Mutating an antibody Fv against a bacterial tetratricopeptide repeat protein

The target was a bacterial tetratricopeptide repeat protein: MNALKNSKDMAKKTPDMVGELIETGEFYILNQKYSEAVKVLKEARELDDSNPLLHYLYGLALEGTNDFEKAKREFRRALELDPDHTEAREHLDKLVGQ

The starting Fv, numbered sequentially along each chain, was: VH: QVQLQQSGAELSKPGASVKMSCKASGYSLYSSVVHWIKQRPGQGLEWIGYIYPYLGSIEYNQNFKDKATLTADKSSSTAYMELSSLTSEDSAVYYCARLRLQDSYWGQGTTLTVSS VL: DIQLTQSPSSLAVSAGDNVTMSCKSSQSSPNPSTSPLTKAWYQQKPGQSPKLLIYWAHRRYSGVPDRFTGSGSGTDFTLTISRVQVEDLAIYYCHQINGGNTFGGGTKLEIK

The two are predicted to dock like this:
């Protein structure tokens, strides 16, 4: 049964799907497929937005598609969840200083 | 808890083929990237390739593209590597691994000995 | 094709010494702002699978003592071990997860 392809049903049944979407987003970012990363990380965010890694990666993907306002939003969210997230702070500072 | 359990030691002859397995537990292997790494006795780690079954993505180190074949089985949460046309140079420990940006999990390794 | 060059290939030191080892990449990352994400250090003790020590070039993995420090940027990365302990006897590998998913040749640390 291909429950993962039917994300609406998976979203109601298992938090494991969020982790799988984040891993797919990592893969896309590492391969510089930022538009694809944006799509899967947006879906992950809609299911569970409490993970600072999610927001950091989503910020990177949005930055890679030149959506700088949404990227700043996501880096700020990563810092709210983890105030010691130095990588998110570095990215946010650069975007704000433009 | 994420674990990768690899198949047992193999003894093979030159010219044969061998297929070894890597079974995942604690997560869905189908939805994750599985890397394979070679280590000859007393030598370093050599990346063979990866398979990402969910996306249908497979990449090989160029040195292994004619040597290794990577597959996966969704229902058993198991990845496989087949090595063909074995020579003594293929005698090594072979690892499967889940390599993430913040984490890694390695199988215990499968020892392959190729001898005449 | 990207290559990671580690130096030295081996070291022999006394317990309590500080050691530094180097990893140099043949190419810069395609995206400098994500370059550190791809860099890691692994420890492999005799008879064991490799273990993650450092990820994102600088961050210690869970349970790694603070005497292990990763640093560097661009193409040049460094692992420093302060106050080396006998249990630190291992081979240390740098790793880049993308751009060929490659490992350096390793640095073997021996304790006299």
């Amino acid at each position: 049964m291909n429950a993962l392809k039917n994300s609406k049903d998976m979203a109601k049944k298992t938090p494991d799907m969020v982790g799988e979407l984040i891993e797919t987003g990592e893969f896309y970012i590492l391969n510089q497929k930022y538009s694809e990363a944006v799509k899967v990380l947006k879906e992950a965010r809609e299911l569970d937005d409490s993970n600072p890694l999610l927001h950091y990666l989503y910020g990177l993907a949005l930055e890679g598609t030149n959506d700088f306002e949404k990227a700043k939003r996501e880096f700020r969210r990563a810092l709210e969840l983890d105030p010691d997230h130095t990588e998110a702070r570095e990215h946010l500072d650069k975007l704000v200083g433009q | 808890q994420v674990q990768l359990q690899q198949s047992g030691a193999e003894l093979s002859k030159p010219g044969a083929s061998v297929k070894m397995s890597c079974k995942a537990s604690g997560y869905s292997l189908y939805s994750s990237v599985v890397h394979w790494i070679k280590q000859r006795p007393g030598q370093g780690l050599e990346w063979i390739g990866y398979i990402y079954p969910y996306l249908g993505s497979i990449e090989y180190n160029q040195n292994f593209k004619d040597k290794a074949t990577l597959t996966a089985d969704k229902s058993s949460s198991t990845a496989y590597m087949e090595l063909s046309s074995l020579t003594s140079e293929d005698s090594a420990v072979y690892y499967c691994a889940r390599l993430r940006l913040q984490d890694s999990y390695w199988g215990q390794g499968t020892t392959l000995t190729v001898s005449s | 094709d990207i290559q990671l060059t580690q130096s030295p290939s081996s070291l022999a030191v006394s317990a309590g010494d500080n050691v530094t080892m180097s990893c140099k990449s043949s190419q810069s990352s395609p995206n400098p702002s994500t370059s550190p994400l791809t860099k890691a250090w692994y420890q492999q003790k005799p008879g064991q699978s490799p273990k993650l020590l450092i990820y994102w070039a600088h961050r210690r993995y869970s349970g790694v003592p603070d005497r292990f420090t990763g640093s560097g940027s661009g193409t040049d990365f460094t692992l420093t071990i302060s106050r080396v302990q006998v249990e630190d006897l291992a081979i240390y590998y740098c790793h880049q997860i993308n751009g060929g998913n490659t490992f350096g040749g390793g640095t073997k640390l021996e304790i006299k």

All structures and binding effects described here were predicted, not measured.

1. Heavy Tyr52Leu was paired with heavy Arg100Thr. The tyrosine had hydrogen-bonded to target Thr24 and rested against Phe27; the arginine had formed salt bridges with target Glu23 and Glu26. The predicted effect on binding was unfavorable. In a different pose, the leucine met target Thr24 and Tyr28, while the threonine only grazed Glu23. Lost charge pairing probably contributed.

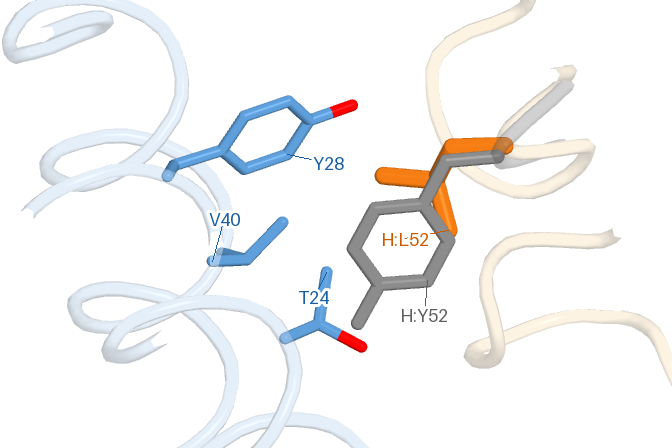
Heavy Tyr52Leu (old side chain gray, new orange) with target Thr24, Tyr28 and Val40 (blue), the old binder superposed on the new pose. Here and below, any dashes link polar atoms that lie close in one sampled model; only those that persist from model to model count as bonds in the text.

2. Heavy Ser28Asn, heavy Tyr52Phe and light Ile97Leu altered residues lying, respectively, near target Glu20, against Thr24 and Phe27, and against Leu30. They produced a predicted gain in binding, and this variant became the parent sequence. The contacts persisted, except for the hydrogen bond to target Thr24, suggesting that the tyrosine hydroxyl was dispensable.

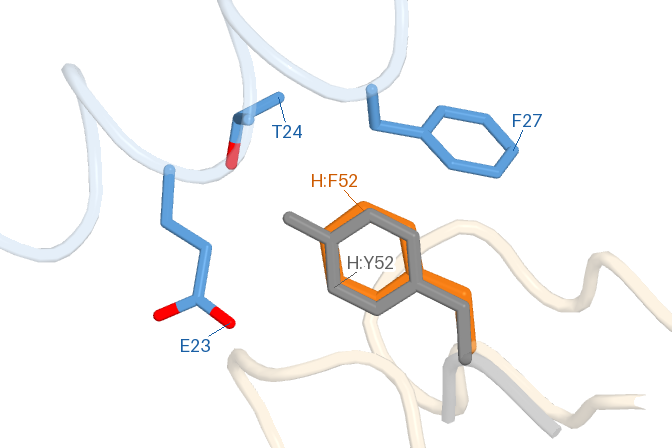
Heavy Tyr52Phe with target Glu23, Thr24 and Phe27.

3. Heavy Phe52Ser removed the ring against target Thr24 and Phe27; light Thr38Asn replaced a residue skimming target Leu30. The pair was predicted to be highly detrimental. The asparagine packed against target Leu30, but the serine held no contact, the pose shifted, and heavy Arg100 lost target Glu23. The ring may have steadied its neighbors.

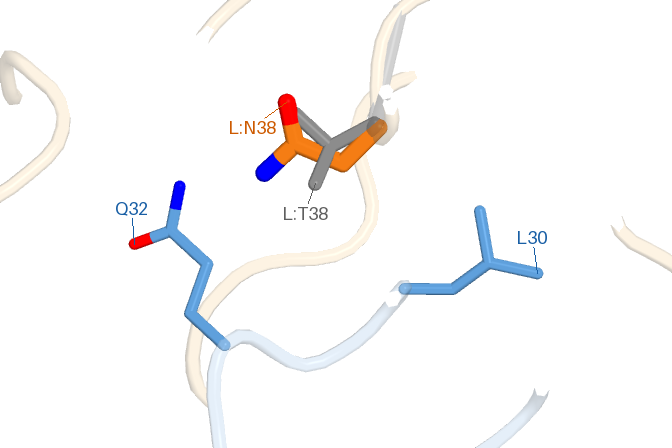
Light Thr38Asn with target Leu30 and Gln32, the old binder superposed on the new pose.

4. Heavy Ser32Gly, heavy Leu55Tyr and light Arg59His replaced, respectively, a hydrogen-bond partner of target Glu23, a residue against Phe27 and Tyr28, and a salt-bridge partner of Glu87. The computed verdict was unfavorable. The glycine scarcely reached target Glu23, the tyrosine moved to Thr24, and the histidine hydrogen-bonded to Glu87. Any of the surrendered interactions could have mattered.

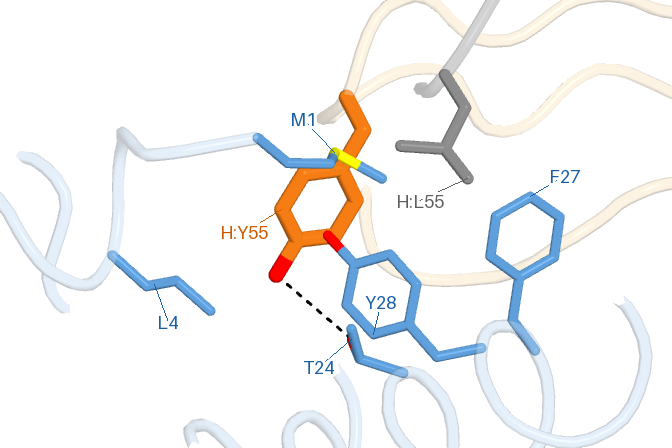
Heavy Leu55Tyr with target Thr24, Phe27 and Tyr28.

5. Heavy Arg100Tyr replaced the partner of target Glu23 and Glu26, and light Trp56Gln the ring against target Leu53, Tyr56, His85 and Glu87. Predicted affinity came out far behind the parent sequence. The Fv bound differently, with the tyrosine on target Glu23 and Thr24 and the glutamine unengaged. Losing both a charge and a broad packing surface was the likely cause.

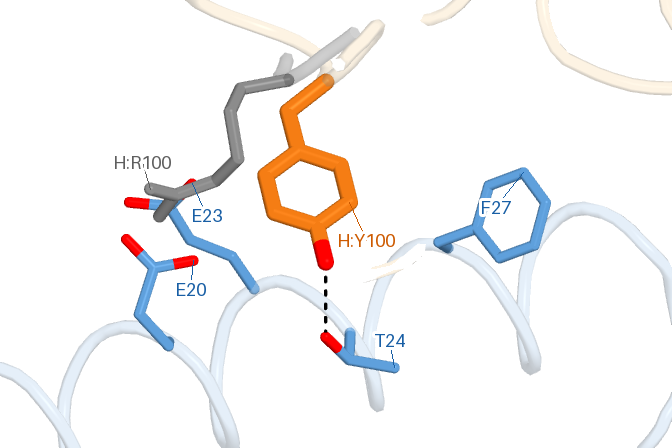
Heavy Arg100Tyr with target Glu20, Glu23, Thr24 and Phe27, the old binder superposed on the new pose.

6. Heavy Ser57Thr and light Thr38Val changed residues that only brushed target Phe27 and Leu30, respectively. The predicted effect was negligible, and the parent sequence was kept. The new threonine packed against target Phe27, and heavy Arg100 against target Glu26, while the valine stayed peripheral. The extra packing apparently added little.

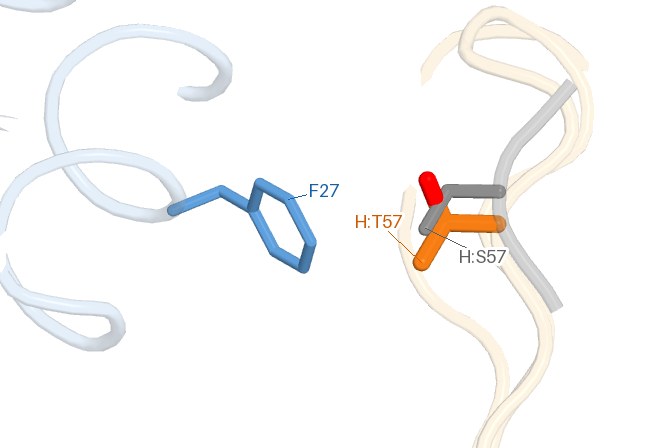
Heavy Ser57Thr with target Phe27.

7. Heavy Asn28Arg replaced a residue grazing target Glu20, and light His58Phe one hydrogen-bonded to target Glu87. They produced essentially no net change in modelled binding and were not retained. The arginine reached target Thr14, whereas the phenylalanine made no lasting contact, so a gain may have offset a loss.

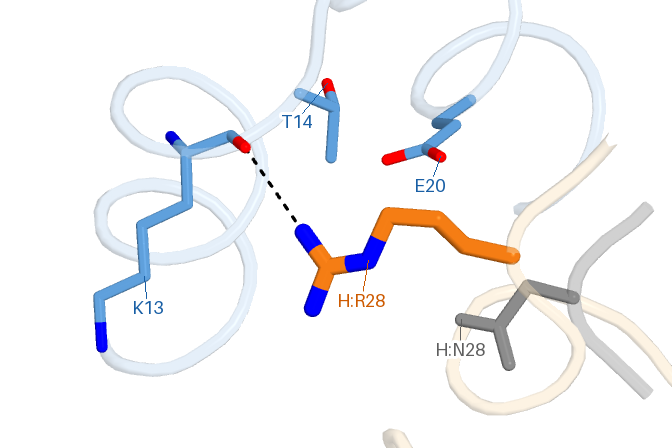
Heavy Asn28Arg with target Lys13, Thr14 and Glu20.

8. Heavy Ser57Tyr and light Asn98Trp enlarged residues lying near target Phe27 and against Leu30, respectively. The pair was predicted to be roughly neutral and was set aside. The tyrosine lay against target Phe27 and Lys33, but the tryptophan hardly reached Leu30. Added bulk seemed to offer no net advantage.

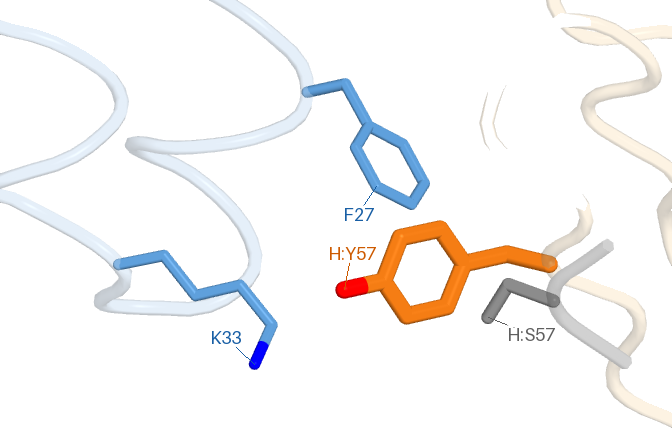
Heavy Ser57Tyr with target Phe27 and Lys33.

9. Heavy Tyr54Lys replaced a ring skimming target Thr24, and light Leu37Ile a residue against target Tyr56. The computed verdict was favorable, and this variant became the parent sequence. The lysine hydrogen-bonded to target Thr24, and the isoleucine met Glu87. Heavy Ser31 gained a hydrogen bond to target Glu20, and light Thr34 took over the bond to target Tyr34 from light Asn31, although light His58 and Arg59 lost their bonds to target Glu87. A flexible, positive donor plausibly suited this acidic helix, but neither mutation was tested alone.

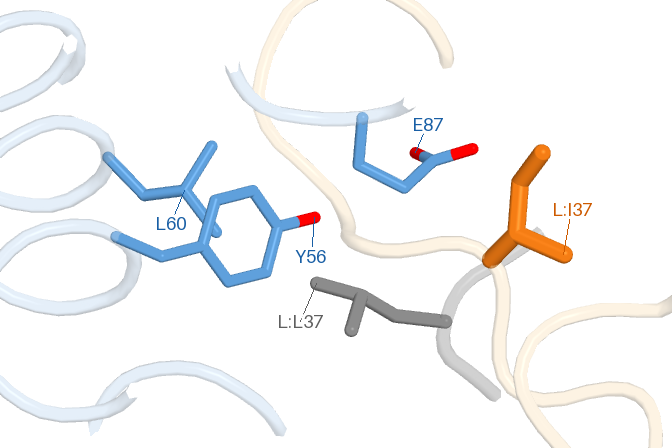
Light Leu37Ile with target Tyr56, Leu60 and Glu87.

10. Heavy Ser32Asp, Arg100Lys and Leu101Phe altered a cluster bonded to target Glu23 and Glu26. Predicted affinity fell far behind the parent sequence. The phenylalanine added packing with target Leu30 and Leu57, but the lysine bridged only to Glu26, and the aspartate sat beside Glu23. Repulsion between carboxylates probably compounded the lost salt bridge.

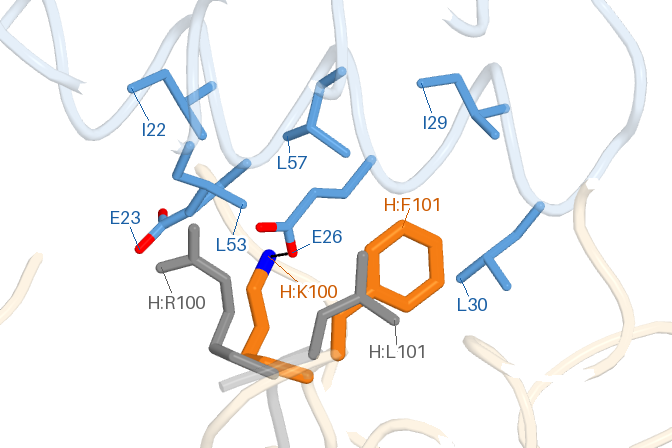
Heavy Arg100Lys and Leu101Phe with target Glu23, Glu26, Leu30 and Leu57.

11. Heavy Ser31Arg, heavy Arg100Tyr and light Arg59Gln replaced, respectively, the partners of target Glu20, of Glu23 and Glu26, and of Asp82. The predicted effect was strongly unfavorable. The new arginine merely packed against target Glu20, the tyrosine hydrogen-bonded to Glu23, and the glutamine lost contact. Neutral side chains appeared to be poor substitutes for salt-bridging arginines.

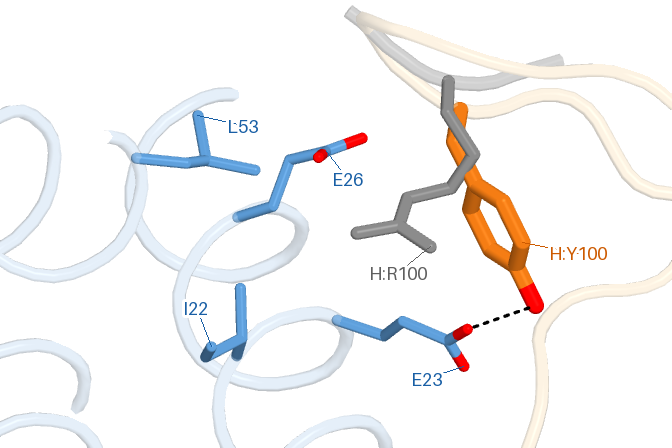
Heavy Arg100Tyr with target Ile22, Glu23, Glu26 and Leu53.

12. Heavy Phe52Leu and Leu55Ala trimmed residues covering target Thr24, Phe27 and Tyr28, while light Arg59Tyr replaced the partner of target Asp82. They produced a predicted loss in binding. The leucine kept only target Phe27, the alanine grazed Tyr28, and the tyrosine bonded to the Asp84 backbone. Heavy Lys54 also lost its bond to target Thr24. Thinner hydrophobic packing was a plausible cause.

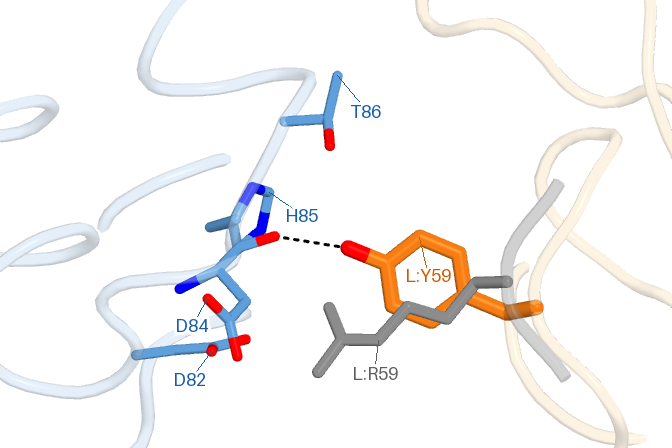
Light Arg59Tyr with target Asp82, Asp84, His85 and Thr86.

13. Heavy Ser32Ala removed a hydroxyl bonded to target Glu23. Light Ser33Asn changed a residue near target Glu63, His91 and Lys94, and light Asn98Asp one near target Leu30. The combination was predicted to be about neutral and was not kept. The alanine and aspartate made only glancing contacts, while the asparagine gained a backbone hydrogen bond with target His91, perhaps compensating for the hydroxyl.

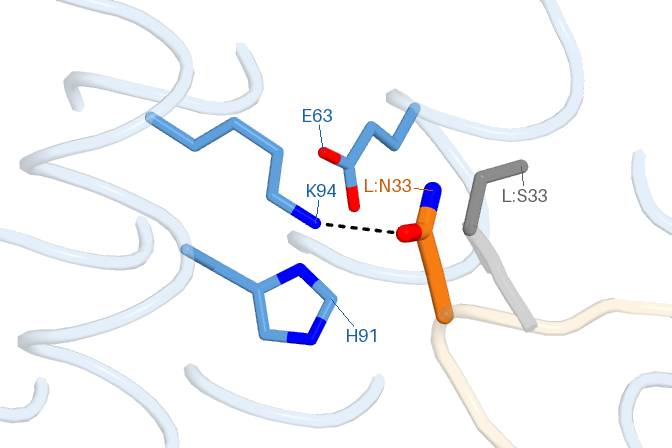
Light Ser33Asn with target Glu63, His91 and Lys94.

14. Heavy Arg100Tyr, at the salt bridges to target Glu23 and Glu26, was combined with light Asn31Gln, near target Gln32 and Tyr34. The computed verdict was unfavorable. The tyrosine hydrogen-bonded to target Glu23, the glutamine replaced light Thr34 on target Tyr34, and light His58 and Arg59 regained target Glu87. These contacts apparently could not repay the missing charge.

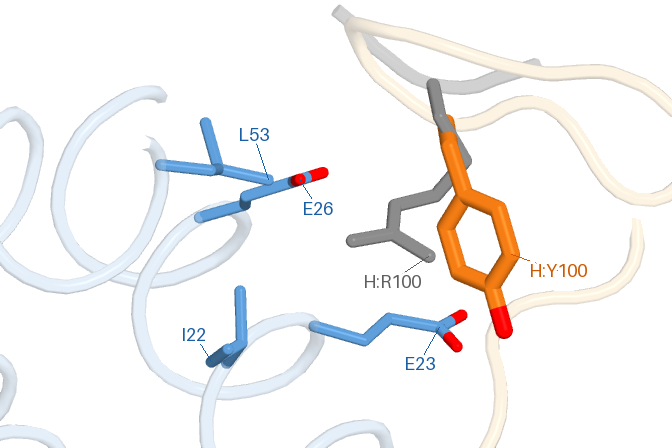
Heavy Arg100Tyr with target Ile22, Glu23, Glu26 and Leu53.

15. Heavy Ser31Arg replaced a hydrogen-bond partner of target Glu20, and light Trp56Leu the ring against target Tyr56 and His85. Predicted affinity came out behind the parent sequence. The arginine formed a salt bridge with target Glu20, but the leucine met only Glu87, and heavy Lys54 lost its bond to target Thr24. Losing the broad indole may have outweighed the new ion pair.

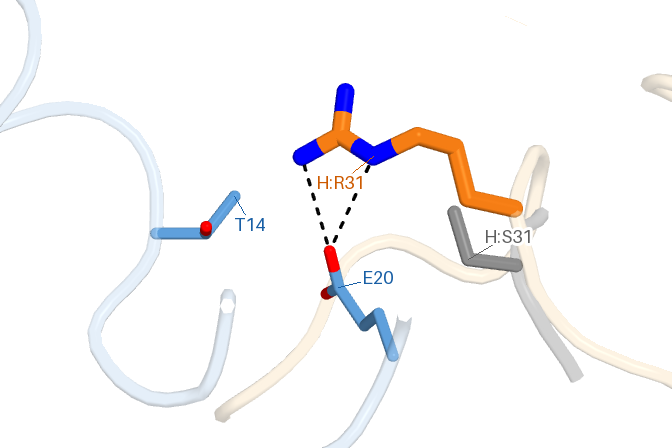
Heavy Ser31Arg with target Thr14 and Glu20.

16. Heavy Ser32Ile and Phe52Glu replaced the hydroxyl bonded to target Glu23 and the ring against Thr24 and Phe27. The predicted effect was unfavorable. The isoleucine packed against target Glu23 and the glutamate against Phe27, while heavy Lys54 again lost its hydrogen bond. A carboxylate probably suited this aromatic patch on an acidic helix poorly.

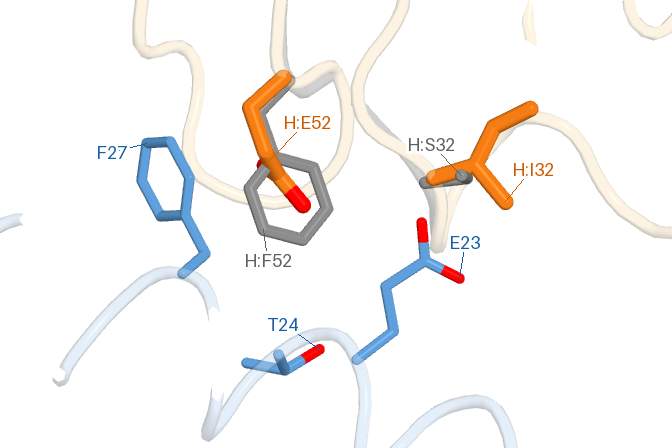
Heavy Phe52Glu and Ser32Ile with target Glu23, Thr24 and Phe27.

17. Heavy Phe52Leu and Leu55Ala, over target Thr24, Phe27 and Tyr28, were joined by light Ser35Thr, at the edge of target Tyr34. They produced a loss in modelled binding. Of the three, only the leucine held a contact, with target Phe27. Variant 12 had shared both heavy mutations, which pointed to that pair without separating them.

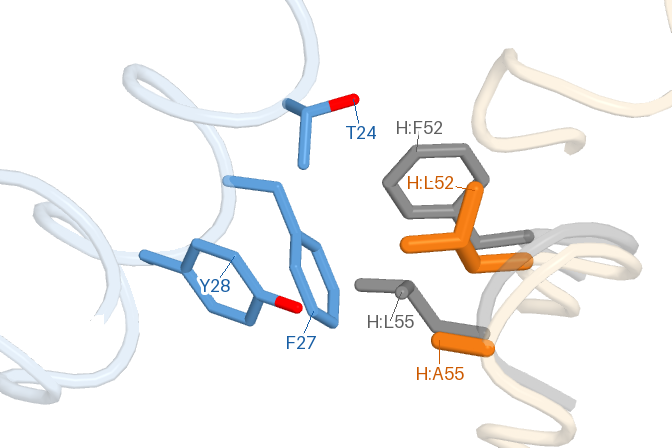
Heavy Phe52Leu and Leu55Ala with target Thr24, Phe27 and Tyr28.

18. Heavy Phe52Arg replaced the ring against target Thr24 and Phe27, and light Leu97Ile restored the original residue against target Leu30. The pair was predicted to be detrimental. The isoleucine kept its contact, and the arginine touched target Phe27 and bridged to Glu23. However, heavy Val33, Lys54 and Leu55 lost interactions with target Phe27, Thr24 and Tyr28, respectively, probably costing more than the bridge supplied.

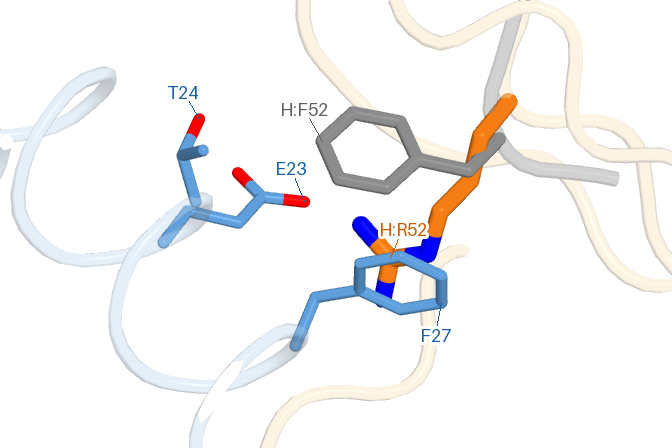
Heavy Phe52Arg with target Glu23, Thr24 and Phe27.

Variant 9 had the best predicted binding overall, carrying heavy Ser28Asn, Tyr52Phe and Tyr54Lys with light Leu37Ile and Ile97Leu: VH: QVQLQQSGAELSKPGASVKMSCKASGYNLYSSVVHWIKQRPGQGLEWIGYIFPKLGSIEYNQNFKDKATLTADKSSSTAYMELSSLTSEDSAVYYCARLRLQDSYWGQGTTLTVSS VL: DIQLTQSPSSLAVSAGDNVTMSCKSSQSSPNPSTSPITKAWYQQKPGQSPKLLIYWAHRRYSGVPDRFTGSGSGTDFTLTISRVQVEDLAIYYCHQLNGGNTFGGGTKLEIK

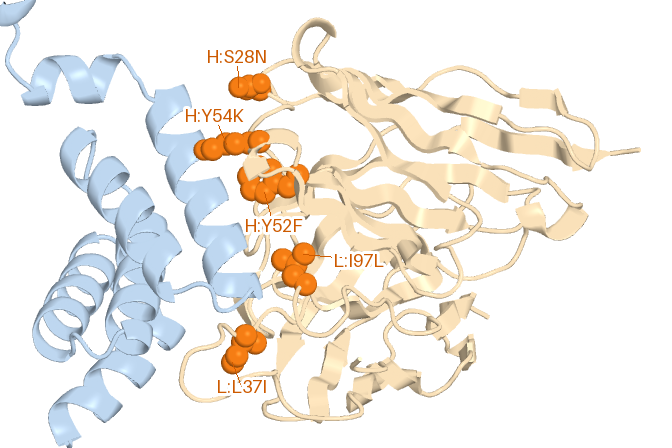
The final complex, with the target pale blue, the binder pale orange and side chains that differ from the start as orange spheres.

The predictions favored a binder that met the target's acidic helix with positive charges and hydrogen-bond donors. Heavy Arg98 paired with target Glu23, and heavy Arg100 with target Glu23 and Glu26. Heavy Asn28 and Ser31 bonded to target Glu20, and heavy Lys54 to target Thr24. They also favored hydrophobic cover: heavy Phe52 and Leu55, supported by heavy Val33 and Tyr50, around target Phe27 and Tyr28; light Trp56 against target Tyr56 and His85; and an aliphatic residue at light 97 against target Leu30.

Because mutations always came in groups, individual preferences remained inferences. The predictions argued against replacing heavy Arg100, even with lysine, removing the rings at heavy 52 or light 56, changing heavy Leu55 or light Arg59, and placing an acid beside target Glu23. Heavy 57 and light 33 and 98 appeared more tolerant, but extra peripheral contacts generally brought no predicted gain.